# Fitting a nanobody to a phage protein, edit by edit

How do you grip a surface where greasy side chains sit among acids, amides and exposed backbone? Covering the greasy parts is favorable, but every polar group buried along the way gives up water and needs a new partner. That is the problem posed by this site, a mix of helices and loops on a phage protein from Gammaproteobacteria.

The target: MTDQQDDFMTEETLIETVKNQIEDGSPVAVKETLMRLVMTGNPREDAIEMMACALAVEVFDVMKNGAEFNQKRYKENLESLPDMSFMGDE

The starting binder, a 118-residue nanobody: EVQLVESGGGLVQPGGSLRLSCAASDYISNLLLVGWYRQAPGKGREFVAAIFNDGGTEYADSVKGRFTISRDNSKNTVYLQMNSLRAEDTAVYYCAALQTNSYPEVYWGQGTQVTVSS

Folding the sequences together gives this model.
């Protein structure tokens, strides 16, 4: 999106967070997902943006529900990429 | 291992104001979000307000226009300014934070009591 959007308030920060996860290798699913997406033909930047969307879903849920971060759903959504159907109601 | 300490709760009359503080043991710039939640006796915990590390804010519909969340990075503290308080705002208020570094995890404070009563 081209405007200064505050919807998730952290698009740049979400991307930075995914990059930190890749660098640290934790959660393992993040680095594994990056490698798979790149090896199947997705530019690295696009792969990171898709992974940031999966992170955003979990951050929103933590905010709205006061829940713990859902590691299992994060992993499942990462493994589904480039299928973005988990974003379907956005 | 982020530790959060809430303060500023107390007894206030309807229509009054309180300011809650949440002091963090780690830099709040390392926290993707810091939020306030509340739990009244016999009810589930409910979202009140959140501030993201980029300054964006979200509020529950029940507090919009009355509560303002803000942060002061130099004091490593997040604030909840509560105005026009009502009896239904009576609850224990909890601060919570989501760490952004390498392993996402939610941390909770111990809570501070807010009682709105005449």
């Amino acid at each position: 999106m081209t405007d200064q959007q505050d919807d998730f308030m952290t698009e740049e920060t979400l991307i930075e967070t995914v990059k930190n996860q890749i660098e640290d290798g934790s959660p393992v699913a993040v680095k594994e997902t990056l490698m798979r997406l790149v090896m199947t033909g997705n530019p690295r930047e696009d792969a990171i943006e898709m992974m940031a969307c999966a992170l955003a879903v979990e951050v929103f849920d933590v905010m709205k529900n006061g829940a713990e971060f859902n590691q299992k759903r994060y992993k499942e959504n990462l493994e589904s990429l480039p299928d973005m159907s988990f974003m379907g109601d956005e | 291992e982020v530790q959060l300490v809430e303060s500023g709760g107390g007894l206030v009359q309807p229509g009054g104001s309180l300011r809650l503080s949440c002091a963090a043991s780690d830099y709040i710039s390392n926290l993707l979000l810091v939020g306030w939640y509340r739990q009244a006796p016999g009810k589930g915990r409910e979202f009140v307000a959140a501030i993201f590390n980029d300054g964006g804010t979200e509020y529950a519909d029940s507090v919009k226009g009355r509560f303002t969340i803000s942060r002061d990075n130099s004091k490593n503290t997040v604030y909840l300014q509560m105005n026009s308080l009502r009896a239904e705002d009576t609850a224990v208020y909890y601060c919570a934070a989501l760490q952004t570094n390498s392993y996402p995890e939610v941390y909770w404070g111990q809570g501070t009591q807010v009682t709105v009563s005449s």

None of these binders has been made or tested; all structures and binding effects are predictions. Each mutant is built from, and compared with, the best design so far, called the template. The nanobody's three variable loops are CDR1, CDR2 and CDR3, and the framework supports them.

## A50K/G56R

Modeling suggests that with A50K/G56R the binder loses affinity. In the template's CDR2, A50 rests against target M63, while G56 has no steady partner. The mutant cannot be placed on the target with confidence, so its contacts are unknown. A long, charged lysine plausibly fits badly where a methyl group meets methionine, but the arginine could also be responsible.

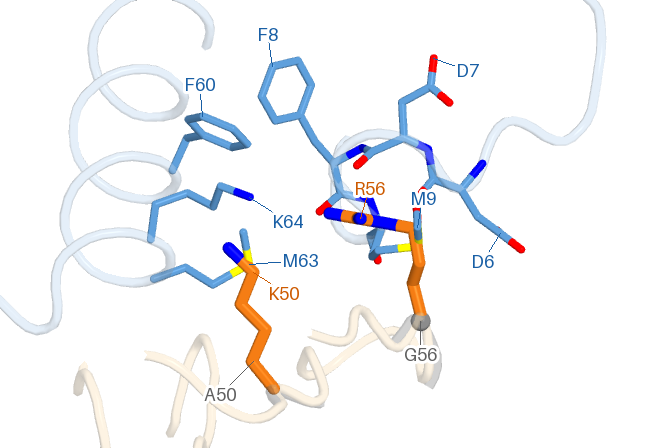
A50K/G56R laid onto the earlier design's pose near target F8, M9 and M63, with old side chains gray, new ones orange and target residues blue. The close-ups each come from a single predicted structure, whose polar contacts are dashed; the discussion ignores those that don't recur across predictions.

## E58T

Against the template, E58T is predicted to make a better binder. This CDR2 position lies against target M63 before and after the edit, and nearby binder D54 gains a hydrogen bond to target T10. Threonine is short, neutral and carries a methyl group, which may make it an easier neighbor for methionine in this setting. E58T is carried forward.

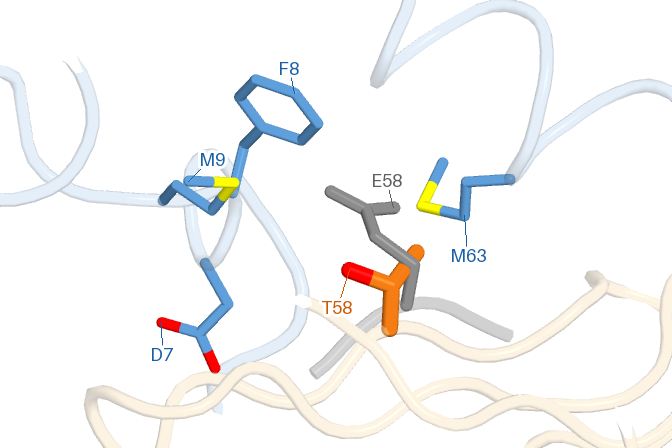
E58T with target D7, F8, M9 and M63.

## S102T

By the model's reckoning, S102T binds about as well as the template. Serine in CDR3 hydrogen-bonds to target D24, whereas threonine only grazes D24, S26 and P27. Elsewhere, binder D54 settles against target T13, and binder T58 bonds to the backbone of target D7. These gains may offset the lost bond. The template keeps its serine.

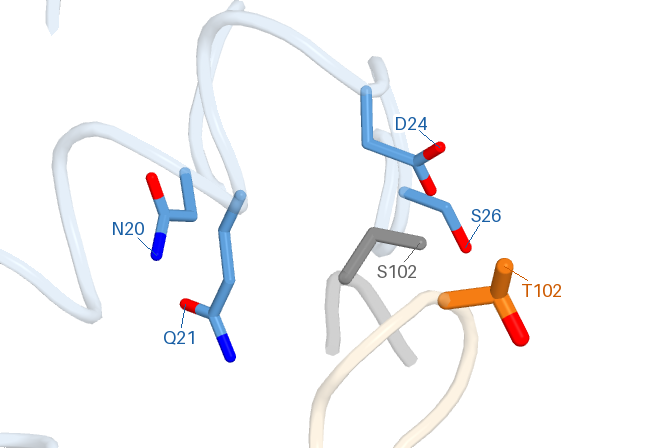
S102T with target N20, Q21, D24 and S26.

## L32V/T58W/S102A

Predicted affinity for L32V/T58W/S102A shows a steep decline from the template. Before the edits, L32 in CDR1 touches target M9 and V59, T58 touches target M63, and S102 bonds to target D24. No reliable bound arrangement emerges afterward. Valine shortens a hydrophobic contact, tryptophan adds considerable bulk and alanine removes a hydroxyl, so there are three suspects and no way to separate them.

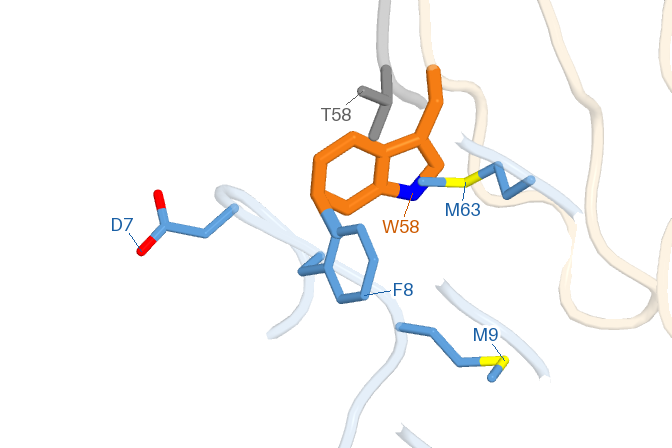
The T58W edit with target D7, F8, M9 and M63.

## D54P/S102V/P104L

D54P/S102V/P104L is predicted to destabilize the complex severely. In the template, D54 hydrogen-bonds to target T10 and T13, and S102 to target D24. P104, in CDR3, lies against target P27 and F69 while its backbone bonds to target Q71. Where the mutant would sit is uncertain. It removes two hydrogen-bonding side chains and changes proline's backbone restraint in two loops, any of which could be costly.

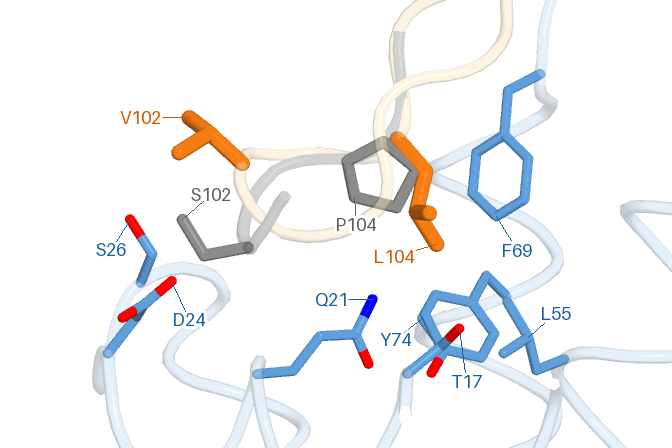
The P104L and S102V edits with target Q21, D24, S26 and F69.

## P104I

Versus the template, P104I is expected to bind far worse. Proline's contacts with target P27, F69 and Q71 give way to a complex that cannot be modeled confidently. This time a single edit is responsible. Isoleucine is hydrophobic too, so greasiness alone seems insufficient: the compact proline ring probably both fits the surface and holds CDR3 in shape.

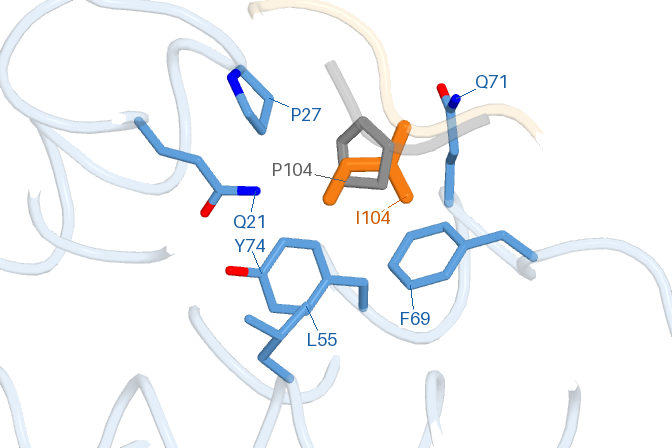
P104I with target P27, F69, Q71 and Y74.

## L33F/S102P

Modeling suggests that with L33F/S102P the binder gains affinity. In CDR1, L33 reaches only target M63, but phenylalanine spreads across V59, V62 and M63, a hydrophobic patch on a target helix that suits a broad aromatic ring.

In CDR3, P102 gives up serine's bond to target D24 and makes a backbone bond to target S26, while binder N101 takes over D24. Binder D54 gains contact with target T13, and binder V106 loses target V62. Fuller packing, a stiffer loop or both could explain the gain. Both edits join the template.

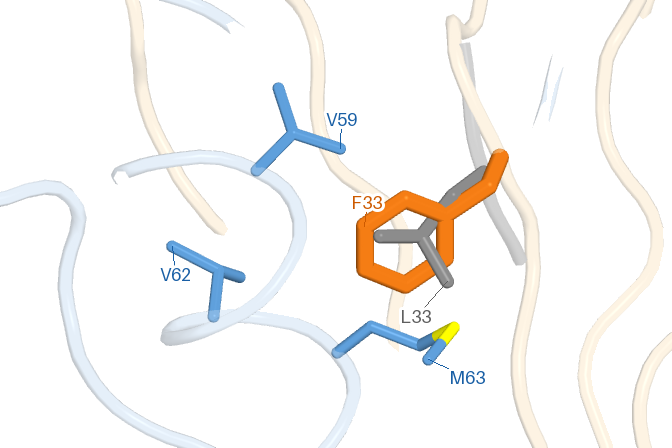
The L33F edit with target V59, V62 and M63.

## D54S/T57I/T58E

Against the template, D54S/T57I/T58E is predicted to leave binding essentially unchanged. S54 merely brushes target T13, where aspartate bonds to both T10 and T13. I57 loses a backbone bond to target D7, and the binder's links to target D6, including one from T58, disappear.

In exchange, E58 keeps target M63 and forms a salt bridge with target K64, while binder F52 and V106 pick up target V59 and V62, respectively. That compensation may be why glutamate is tolerated here, although replacing it helped earlier. The template stays as it is.

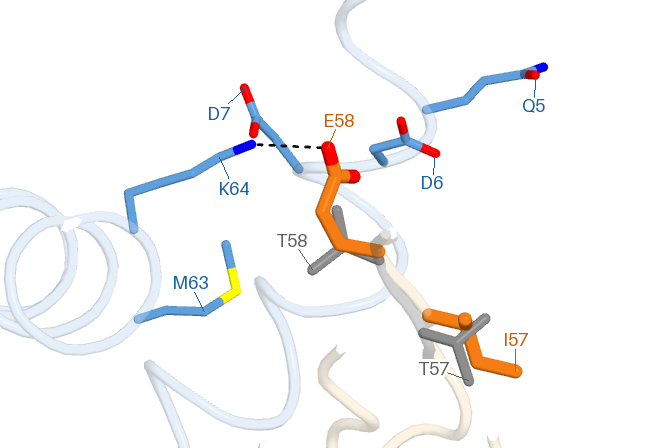
The T58E and T57I edits with target D6, D7, M63 and K64.

## D54N/N101V/Y103V

By the model's reckoning, D54N/N101V/Y103V is a stronger binder than the template. N54 keeps a hydrogen bond to target T13 but lets go of T10. V101 trades a bond to target D24 for packing along N20, Q21 and D24, a reminder that polar residues also have carbon atoms to lean on. Position 103 stays peripheral, skimming target S26 as tyrosine and Q71 as valine.

Binder T100 gains a backbone bond to target Q21, and binder F52 and T58 reach target V59 and F8, respectively. Backbone bonds to target D6 and D7 are lost, as is binder L32's contact with target M9. The new packing may outweigh these losses, though no one edit can take the credit. All three are carried forward.

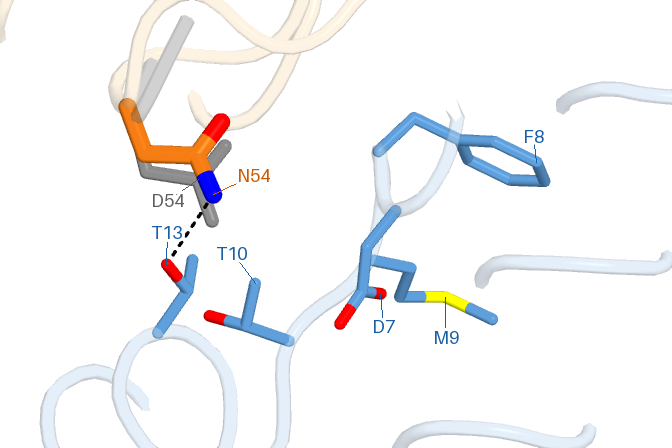
The D54N edit with target F8, M9, T10 and T13.

## T57I/T58I/E105L

Computed affinity for T57I/T58I/E105L falls below the template's. Binder positions 57 and 105 have little contact with the target in either form. I58 holds target M63 but loses threonine's contact with F8. Binder F52 also shifts from target F8 and M9 to T10. Loosening the hold on that hydrophobic pair may cost more than binder L32 and N53 recover through new contacts with target T13.

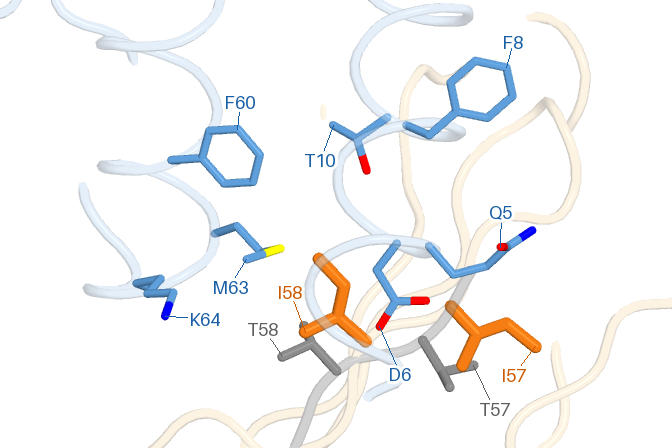
The T58I and T57I edits with target D6, F8, T10 and M63.

## L32I/F33M/G56Y

L32I/F33M/G56Y greatly destabilizes the modeled complex. Binder residue 32 moves from target V59 to T13 and T17, and M33 retains only target M63 out of the patch that phenylalanine covers. Y56 reaches target M9, where glycine only skims F8, but binder F52 and T58 both lose target F8. Weaker coverage of the hydrophobic helix is a likely contributor, although the edits are not tested separately.

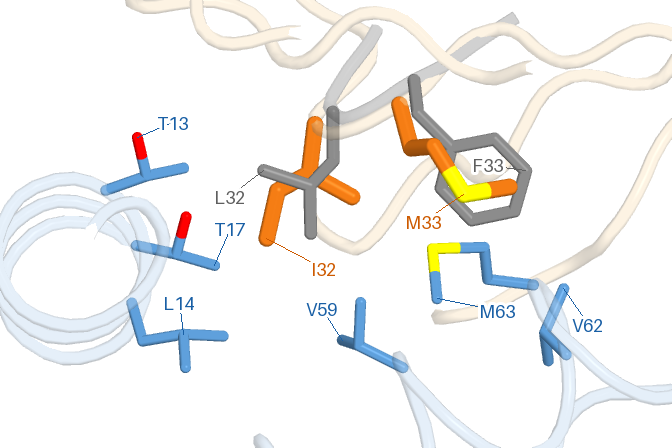
The L32I and F33M edits with target T13, T17, V59, V62 and M63.

## Y59F/T100A/P104S

Versus the template, Y59F/T100A/P104S is predicted to bind worse. Binder residue 59 has no steady contact either way. A100 and S104 preserve their backbone bonds to target Q21 and Q71, but alanine loses target T17, and serine keeps F69 while ceasing to pack against P27 and Q71. Binder F52 also loses target F8 and V59, and binder T58 loses F8. Since the backbone bonds survive, thinner packing is the likelier explanation.

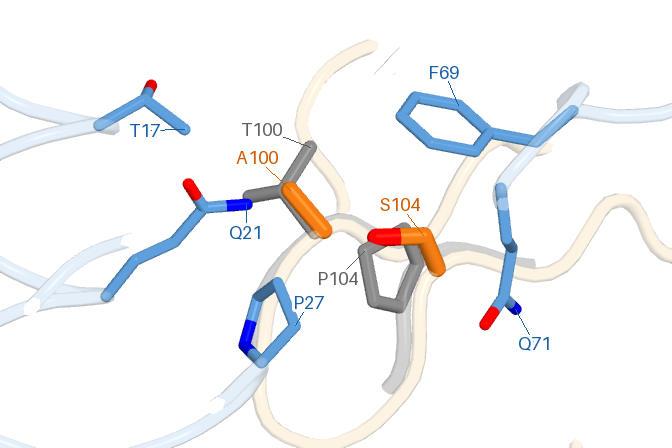
The P104S and T100A edits with target T17, Q21, P27, F69 and Q71.

## A50I

Modeling suggests that with A50I the binder loses a great deal of affinity. Isoleucine touches target M63 just as alanine does, but its neighbors pay: binder F47 and T58 lose M63, and binder F52 loses target V59. Alanine's virtue appears to be its small size, which leaves room for the methionine to settle among several side chains. The earlier mutant containing A50K fits that reading.

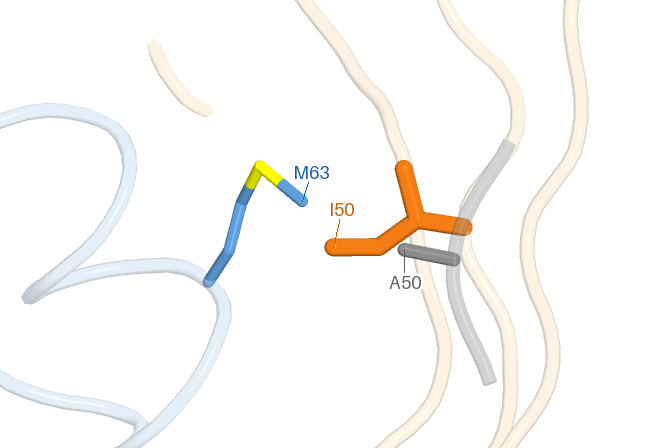
A50I with target M63.

## V106K

Against the template, V106K is predicted to make a poorer binder. Valine in CDR3 rests on target V62 and E68. Lysine keeps V62, drops E68 and hydrogen-bonds to the backbone of target V62 and A67. Binder T58 and L98 gain contacts too, but framework residues Y37 and W108 come away from target G66, and binder P104 stops packing against target Q71. The new bonds may not repay the disturbed fit and the cost of partly burying a charge.

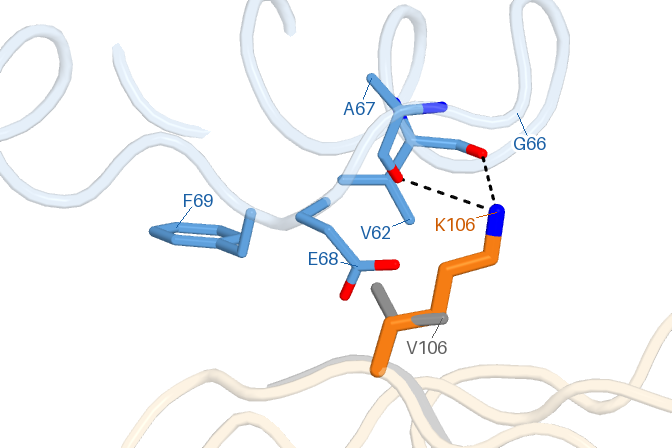
V106K with target V62, G66, A67, E68 and F69.

## L32R/T58D/T100Q

By the model's reckoning, L32R/T58D/T100Q is a much weaker binder than the template. All three original side chains provide packing: L32 on target V59, T58 on target F8 and M63, and T100 on target T17. The mutant has no trustworthy placement to inspect. Putting charges beside hydrophobic target residues is a plausible cause, but the blame cannot be assigned to one edit.

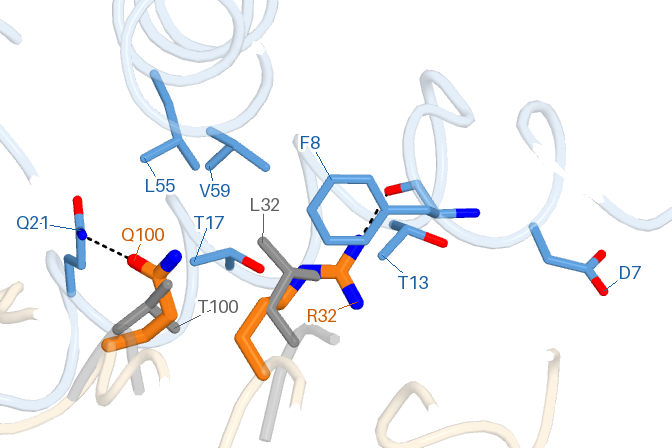
The L32R and T100Q edits with target T13, T17, Q21 and V59.

## N53K/P102Y

Predicted affinity for N53K/P102Y drops sharply from the template. Binder position 53 is marginal, brushing target T13 before and N20 after. Y102 loses proline's backbone bond to target S26 and, for all its size, only grazes S26 and P27. Binder T100 and V101 both lose their hold on target Q21, although binder V103 gains target Q71. This suggests a shifted CDR3, without ruling out a part for the lysine.

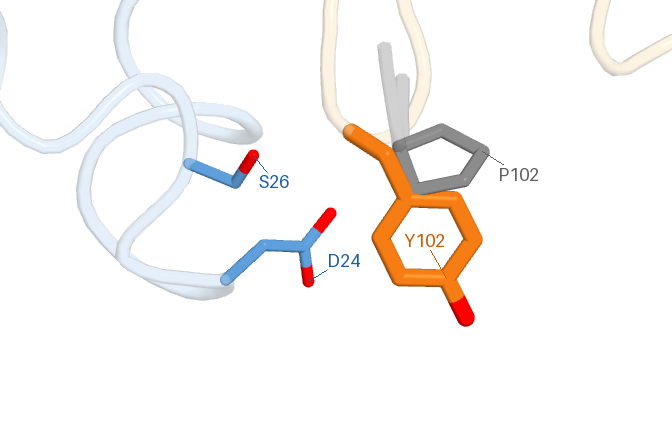
The P102Y edit with target D24 and S26.

## N54H

N54H leaves the predicted stability of the complex about the same. Histidine keeps asparagine's hydrogen bond to target T13, packs against that residue and adds a bond to the backbone of target F8. The contacts do not explain why these additions bring no benefit. The template keeps N54.

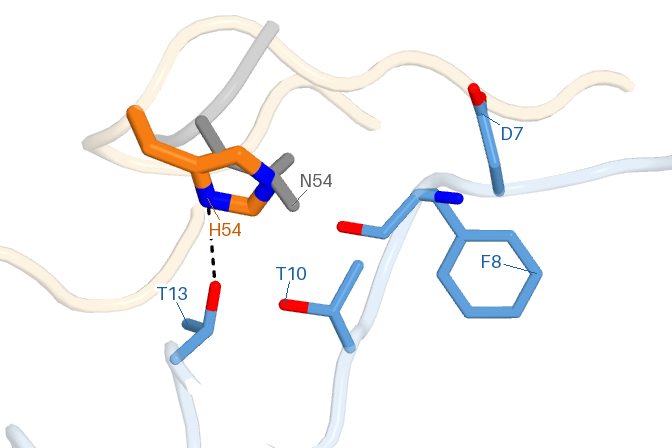
N54H with target D7, F8, T10 and T13.

## The final design: L33F/D54N/T58/V101/P102/V103

The best design combines L33F/D54N/E58T/N101V/S102P/Y103V. It is predicted to bind far better than the starting nanobody, with moderate confidence in the modeled interface.

Its sequence: EVQLVESGGGLVQPGGSLRLSCAASDYISNLLFVGWYRQAPGKGREFVAAIFNNGGTTYADSVKGRFTISRDNSKNTVYLQMNSLRAEDTAVYYCAALQTVPVPEVYWGQGTQVTVSS

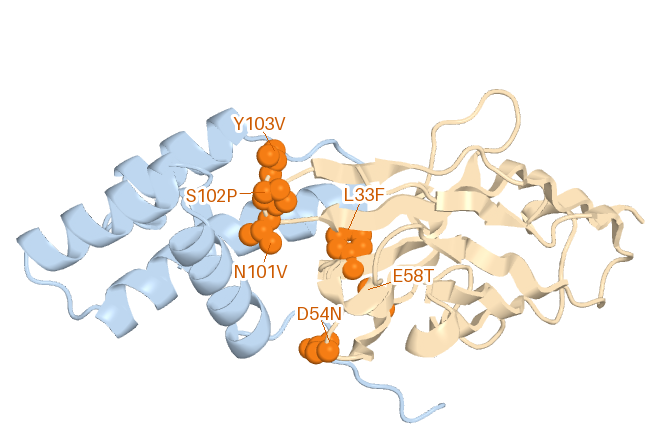
The whole final complex, with the target pale blue, the binder pale orange and side chains that differ from the start as orange spheres.

## What this target wants

The predictions favor a close hydrophobic fit around target V59, V62 and M63. Binder F33 and F52 supply aromatic surfaces, supported by L32, L98 and framework residues Y37 and F47. Position 50 does best as a small alanine. Threonine is favored at 58, where it joins F52 in reaching target F8, though glutamate is tolerated in a mutant where it pairs with target K64.

In CDR3, the models favor proline at 104 against target P27 and F69, and the combination of T100, V101 and P102 along target T17 to S26. Valine is preferred to lysine at 106, keeping binder Y37 and W108 against target G66. Position 54 in CDR2 is more forgiving, with asparagine and histidine serving about equally as partners for target T13.

The predictions argue against bulk at binder position 50, replacing P104, and combinations that uncover the hydrophobic helix or bring unpaired charges to it. Extra hydrogen bonds alone are a poor guide to predicted affinity, so judge each edit also by whether its neighbors keep their packing.